Interviewer: How does a binder hold a surface rich in glycine and alanine, with exposed backbone and polar, sometimes positively charged, edges? That is the problem posed by the BON domain of DR_0888, an uncharacterized Deinococcus radiodurans protein.

The target is: FGKSTADRVKDAFKANPVLAPLGLEVQESRGTVKVTGEVARQSQIGLINAVAGGINGVKNIDVSGVTVLQ

The starting minibinder is: SEEEQLRLRQRYVEQYVASIIADGAADDPEVQKQFKEAIVEMLRNMTDPDLKRQLIEFVKELAEKYPEVAELLREVVGLLEEALAEQIAERARQ

Predicted complex (target, then binder):
Amino acid sequence: FGKSTADRVKDAFKANPVLAPLGLEVQESRGTVKVTGEVARQSQIGLINAVAGGINGVKNIDVSGVTVLQ
Amino acid sequence: SEEEQLRLRQRYVEQYVASIIADGAADDPEVQKQFKEAIVEMLRNMTDPDLKRQLIEFVKELAEKYPEVAELLREVVGLLEEALAEQIAERARQ
Repeated sequence: FGKSTADRVKDAFKANPVLAPLGLEVQESRGTVKVTGEVARQSQIGLINAVAGGINGVKNIDVSGVTVLQ
Repeated sequence: SEEEQLRLRQRYVEQYVASIIADGAADDPEVQKQFKEAIVEMLRNMTDPDLKRQLIEFVKELAEKYPEVAELLREVVGLLEEALAEQIAERARQ
């Protein structure tokens, strides 16, 4: 029992002051976390990967739905 | 397994390093702060001290591999070693 893997990833994004304002969407199935939305720079994709990848239960992260604005 | 989780975390740490280099952001104080906090939190989400040590050793290896970020990575190693030492001290008091 407790929070789902998707919920724990969403909470981690909301707790991160860089990611929280971006309003990223998170879906999870069988340990694969799909993130969609927009970021301002390439290093923020790395931040998404590191934050989500640090959550127990995450087996893979798909950031193909995240675009870098400019 | 915990070992598979370690390999995943190692992969994402290296990909994050690569993204900072690609961004030309190695010397950006806000990017450095974000990186340090994210990697420290990643270590804190682990429980096994031996796996934590392996992650720390991996970050040391990355500092040798990527000179552009070596100073940042060595600072991160110091923070990670401090976090591990705090865990060990807390367990010793119990």

Designer: The binder lays its first helix across the site, from Q5 beside target V58 to D23 beside target R41, and its second helix adds further contacts. All structures here, and all verdicts on binding, are computed rather than measured. Each variant builds on the incumbent, the best design so far.

Interviewer: What does E2→A + V69→M do to binding?

Designer: It is predicted to strengthen slightly, making this the incumbent. Neither binder position, in the first helix and a loop respectively, steadily contacts the target before or after, so contacts don't explain the gain.

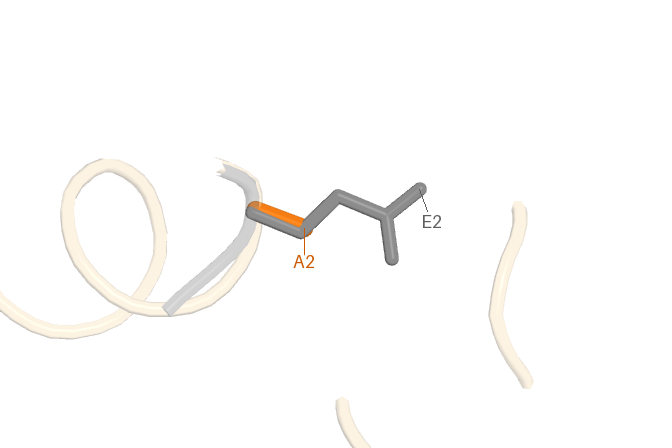
E2→A, with no target residue near enough to draw; close-ups show old side chains in gray, new ones in orange and target residues in blue. Throughout, dashed lines are the polar contacts of just the one model drawn; the text goes by what most predictions agree on, which may be fewer bonds.

Interviewer: Does binding survive Q15→Y + Y16→T + I39→M intact?

Designer: No, predicted binding weakens greatly. In the incumbent, Y16 lies against target G46, L47 and A50, while binder Q15 and I39 only graze target N49 and A50, respectively. The variant cannot be placed reliably. Threonine may be too short to cover that shallow patch, though the other replacements could share the blame.

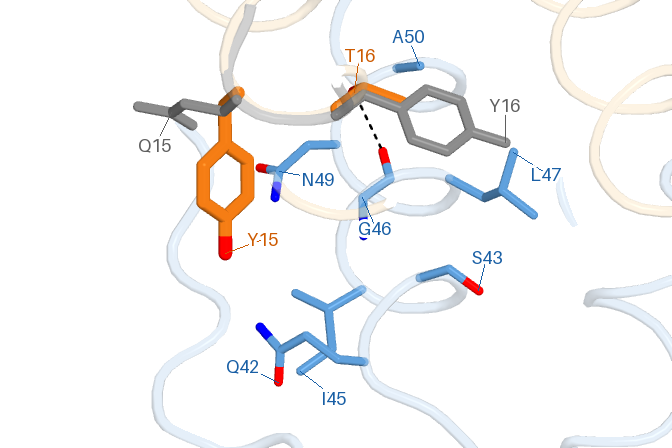
Y16→T and Q15→Y near target G46, L47, N49 and A50.

Interviewer: Would R9→L + Y12→H + Y16→Q + D23→Y hurt the binder's grip?

Designer: Yes, severely in the prediction, leaving no trustworthy arrangement. Binder R9 originally hydrogen-bonds to target G53, G54 and N56, binder Y12 to target N60 and I61, and binder D23 forms a salt bridge with target R41. Changing all these along with the ring at binder 16 probably removes support throughout the first helix.

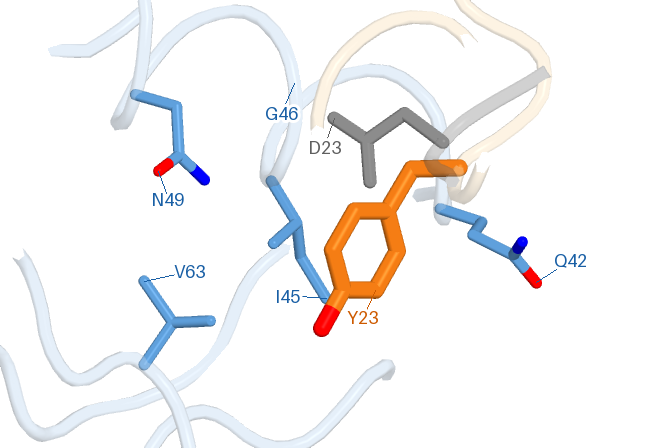
D23→Y near target Q42, I45 and G46, with the old binder overlaid on the new pose.

Interviewer: What is the expected outcome of L8→F + N45→Q?

Designer: Probably much diminished binding. Binder L8 rests against target V58 and K59, whereas phenylalanine keeps only K59. Binder N45, in the second helix, hydrogen-bonds to the backbone of target G54, which the longer glutamine merely brushes. Binder R9 also loses its bond to target G53 and its packing against G54. Extra bulk at either position may disturb a close fit.

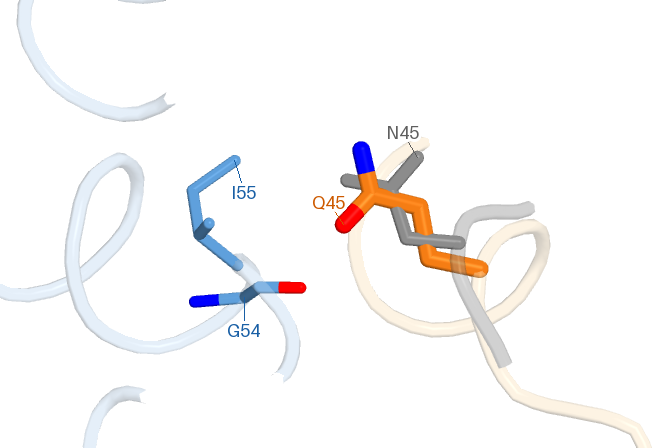
N45→Q beside target G54 and I55.

Interviewer: How does I21→L + K52→A + F58→H stack up against the incumbent?

Designer: Ahead on predicted binding, so these replacements carry forward. The positions, in the binder's first and third helices, have no lasting target contact in either form. An effect on how the helices settle together is conceivable, but unproven.

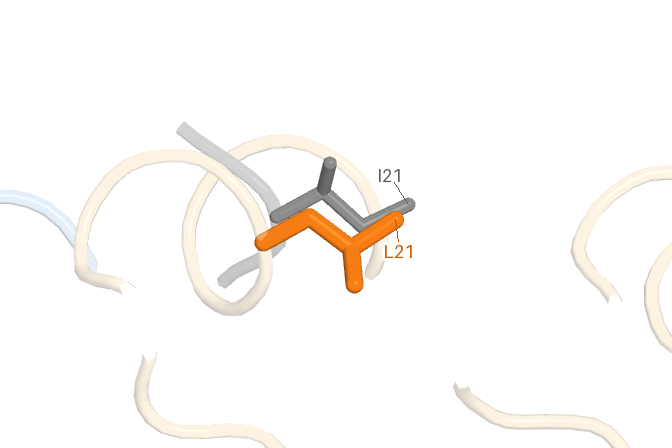
I21→L, with no target residue close enough to show.

Interviewer: Would Y12→V + A22→Y + D23→L + A25→W raise or lower binding?

Designer: Neither, by the prediction, so the incumbent stays. Binder V12 touches target N49 and A50 but gives up tyrosine's bond to the I61 backbone. Binder L23 loses aspartate's hold on target R41, Q42 and S43, and binder Y22 makes no steady contact. However, where binder A25 only skimmed target R41, tryptophan reaches from the loop to target Q42, S43 and I45, and binder E4 gains a salt bridge with target K59. Gains may offset losses.

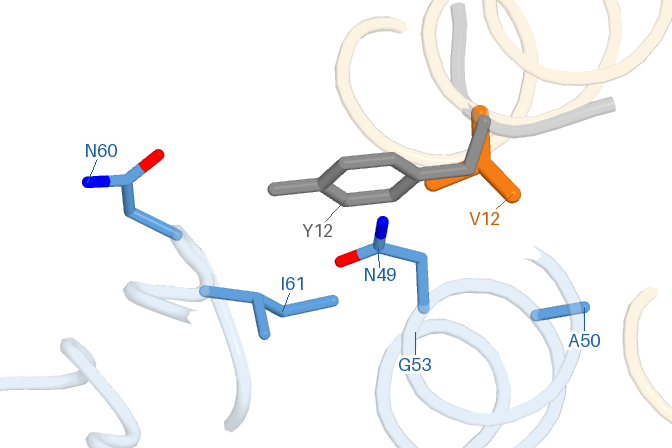
Y12→V among target N49, A50 and I61.

Interviewer: What consequence does A2→E + Y12→A + S19→G + L21→I have?

Designer: Computed binding becomes weaker. Binder A12 keeps target N49 but loses I61, and binder G19 only grazes target Q42, where serine sat snugly. Glycine may also loosen the helix. The reversions at binder 2 and 21 make no steady contact, yet cannot be excluded as causes.

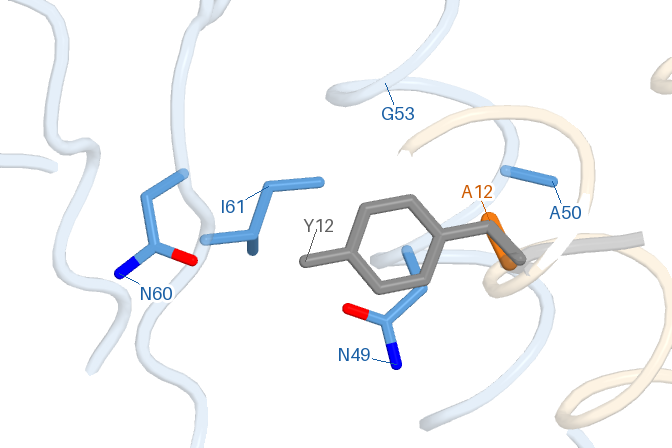
Y12→A facing target N49, N60 and I61.

Interviewer: Does binding come through A18→Q + E75→Q intact?

Designer: Yes, it is predicted to be about the same, and the incumbent remains. These positions, in the binder's first and fourth helices, stay out of the interface.

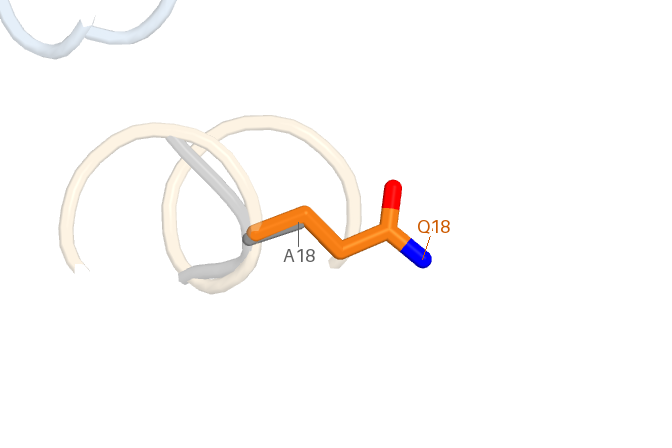
A18→Q, with no target residue within drawing range.

Interviewer: Would A18→Q + L51→H + E75→Q hurt the grip?

Designer: No, modelled binding holds steady, and nothing is adopted. The added histidine in the binder's third helix, like the leucine before it, has no regular target partner.

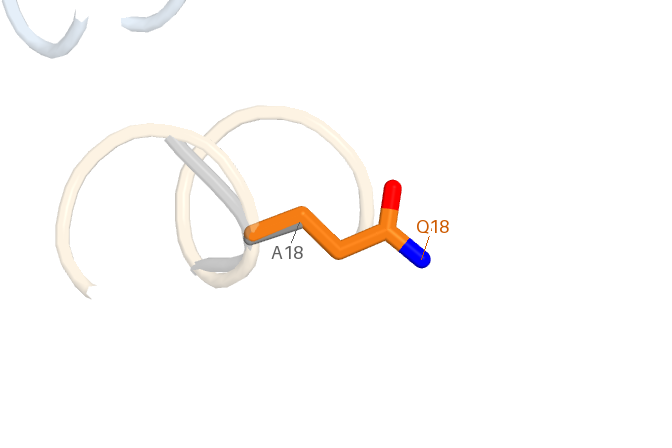
A18→Q in this variant, without any target residue near enough to appear.

Interviewer: What should we expect from E4→D + P49→A?

Designer: Probably unchanged binding, so the incumbent stands. Neither binder position engages the target before or after. Binder Q5 gains a bond to the backbone of target G53, and binder A22 settles against target Q42, without clear predicted benefit.

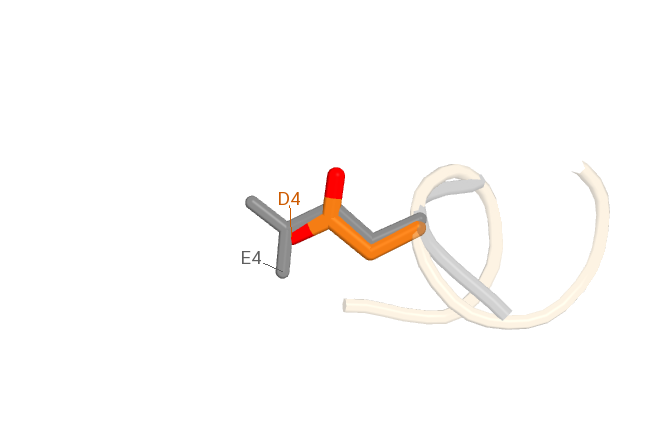
E4→D, too far from the target for its residues to be drawn.

Interviewer: Where does E4→D + Y12→A + P49→A + P67→E stand against the incumbent?

Designer: Slightly ahead in predicted binding, and it takes over. Binder A12 again keeps only target N49, while binder L8 now reaches target I61, perhaps compensating for the missing ring. The other replaced positions make no steady contact. Y12→A, with that same L8 contact, also appears in a weaker variant, so I infer only that this tyrosine is dispensable in some settings.

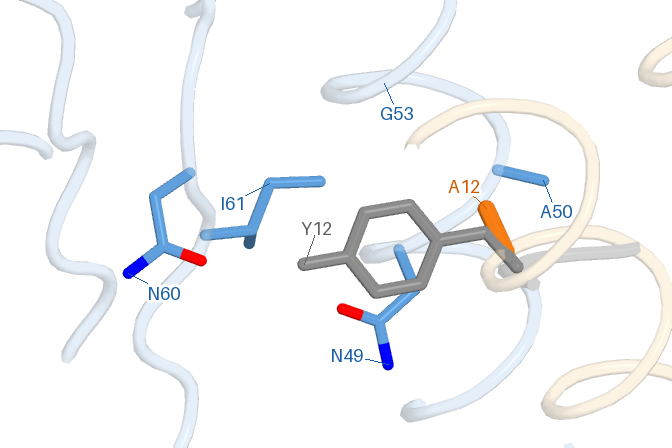
Y12→A beside target N49, G53 and I61.

Interviewer: Is Q5→V + D23→Y + E30→V expected to raise or lower binding?

Designer: Lower it, most likely, and by a lot. Binder V5 loses glutamine's bond to the backbone of target V58, and binder V30 loses a faint touch on target V18. Binder Y23 still meets target R41 and Q42, but forfeits the salt bridge and the S43 bonds. Binder D28 loses its bridge to R41 too. Leaving that arginine unpaired may contribute, although D23→L was tolerated in different company.

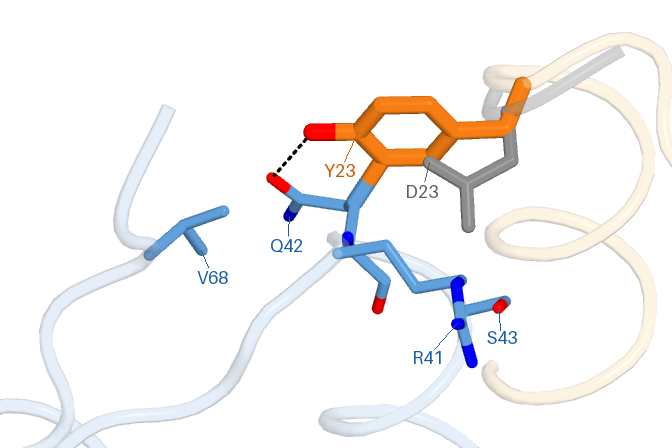
D23→Y next to target R41, Q42 and S43.

Interviewer: What follows from A12→L + A83→V?

Designer: No real change in computed binding, so neither is kept. Leucine at binder 12 regains target I61, but binder L8 lets go of target V58 and I61, suggesting an even trade. Binder 83, in the fourth helix, remains outside the interface.

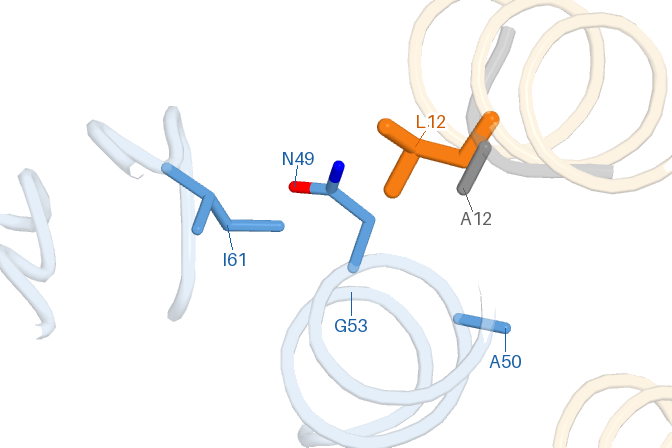
A12→L near target N49, A50 and I61.

Interviewer: Does binding withstand Q5→M + Q15→T + V31→D?

Designer: Yes, it is predicted to stay level, leaving the incumbent in place. Binder M5 exchanges a hydrogen bond for packing along target N56, G57 and V58, while binder 15 still just brushes target N49. Binder D31 pairs with target R41, which valine only grazed, and bonds to target S43. Binder D23 and D28 lose their bridges, so the acids may compete for that arginine.

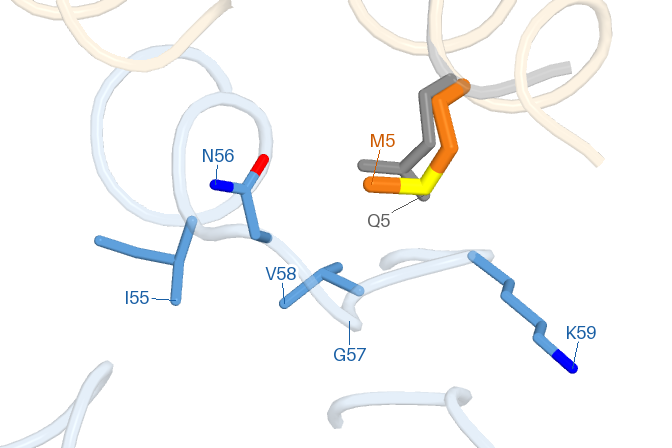
Q5→M alongside target N56, G57 and V58.

Interviewer: Would Y16→F + L21→K + L51→A loosen the grip?

Designer: No, binding is expected to hold steady, and the incumbent is retained. Binder F16 covers target G46, L47 and A50 as tyrosine does, suggesting that the ring matters more than the hydroxyl. Binder 21 and 51 still lack steady contacts. Binder R9 loses its hold on target G53 and G54 without evident cost.

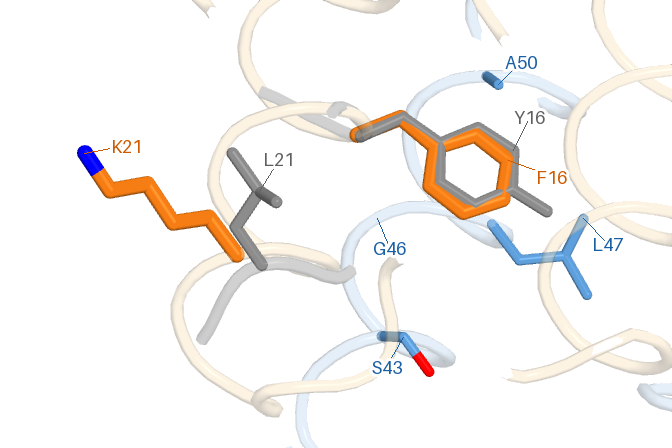
Y16→F and L21→K, with target S43, G46, L47 and A50.

Interviewer: Which design is best overall?

Designer: The one carrying E2→A + E4→D + Y12→A + I21→L + P49→A + K52→A + F58→H + P67→E + V69→M, predicted to bind far better than the start. Of these positions only 12 steadily touches the target, so contacts leave most of the gain unexplained.

Its sequence is: SAEDQLRLRQRAVEQYVASILADGAADDPEVQKQFKEAIVEMLRNMTDADLARQLIEHVKELAEKYEEMAELLREVVGLLEEALAEQIAERARQ

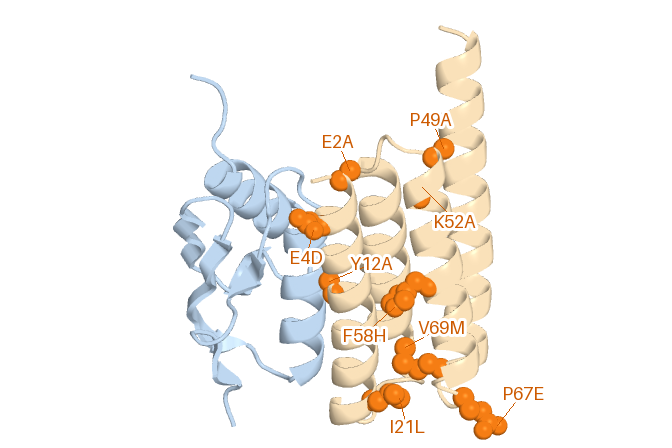
The final complex, with the target pale blue, the binder pale orange and side chains that differ from the start as orange spheres.

Interviewer: So what does this target want from a binder?

Designer: The predictions favor an aromatic ring at binder 16 over target G46, L47 and A50, and an acid near target R41, supplied here by binder D23 and D28. They favor keeping binder L8 against target V58 and K59, and hydrogen-bonding side chains, binder R9 and N45, at the backbone around target G54. Binder 12 can accept alanine, valine, leucine or tyrosine, depending on context, and binder 5 glutamine or methionine.

They disfavor combinations that put threonine or glutamine at binder 16, tyrosine at 23, glycine at 19, or larger residues at 8 and 45 together. Because the replacements come in groups, each preference remains an inference.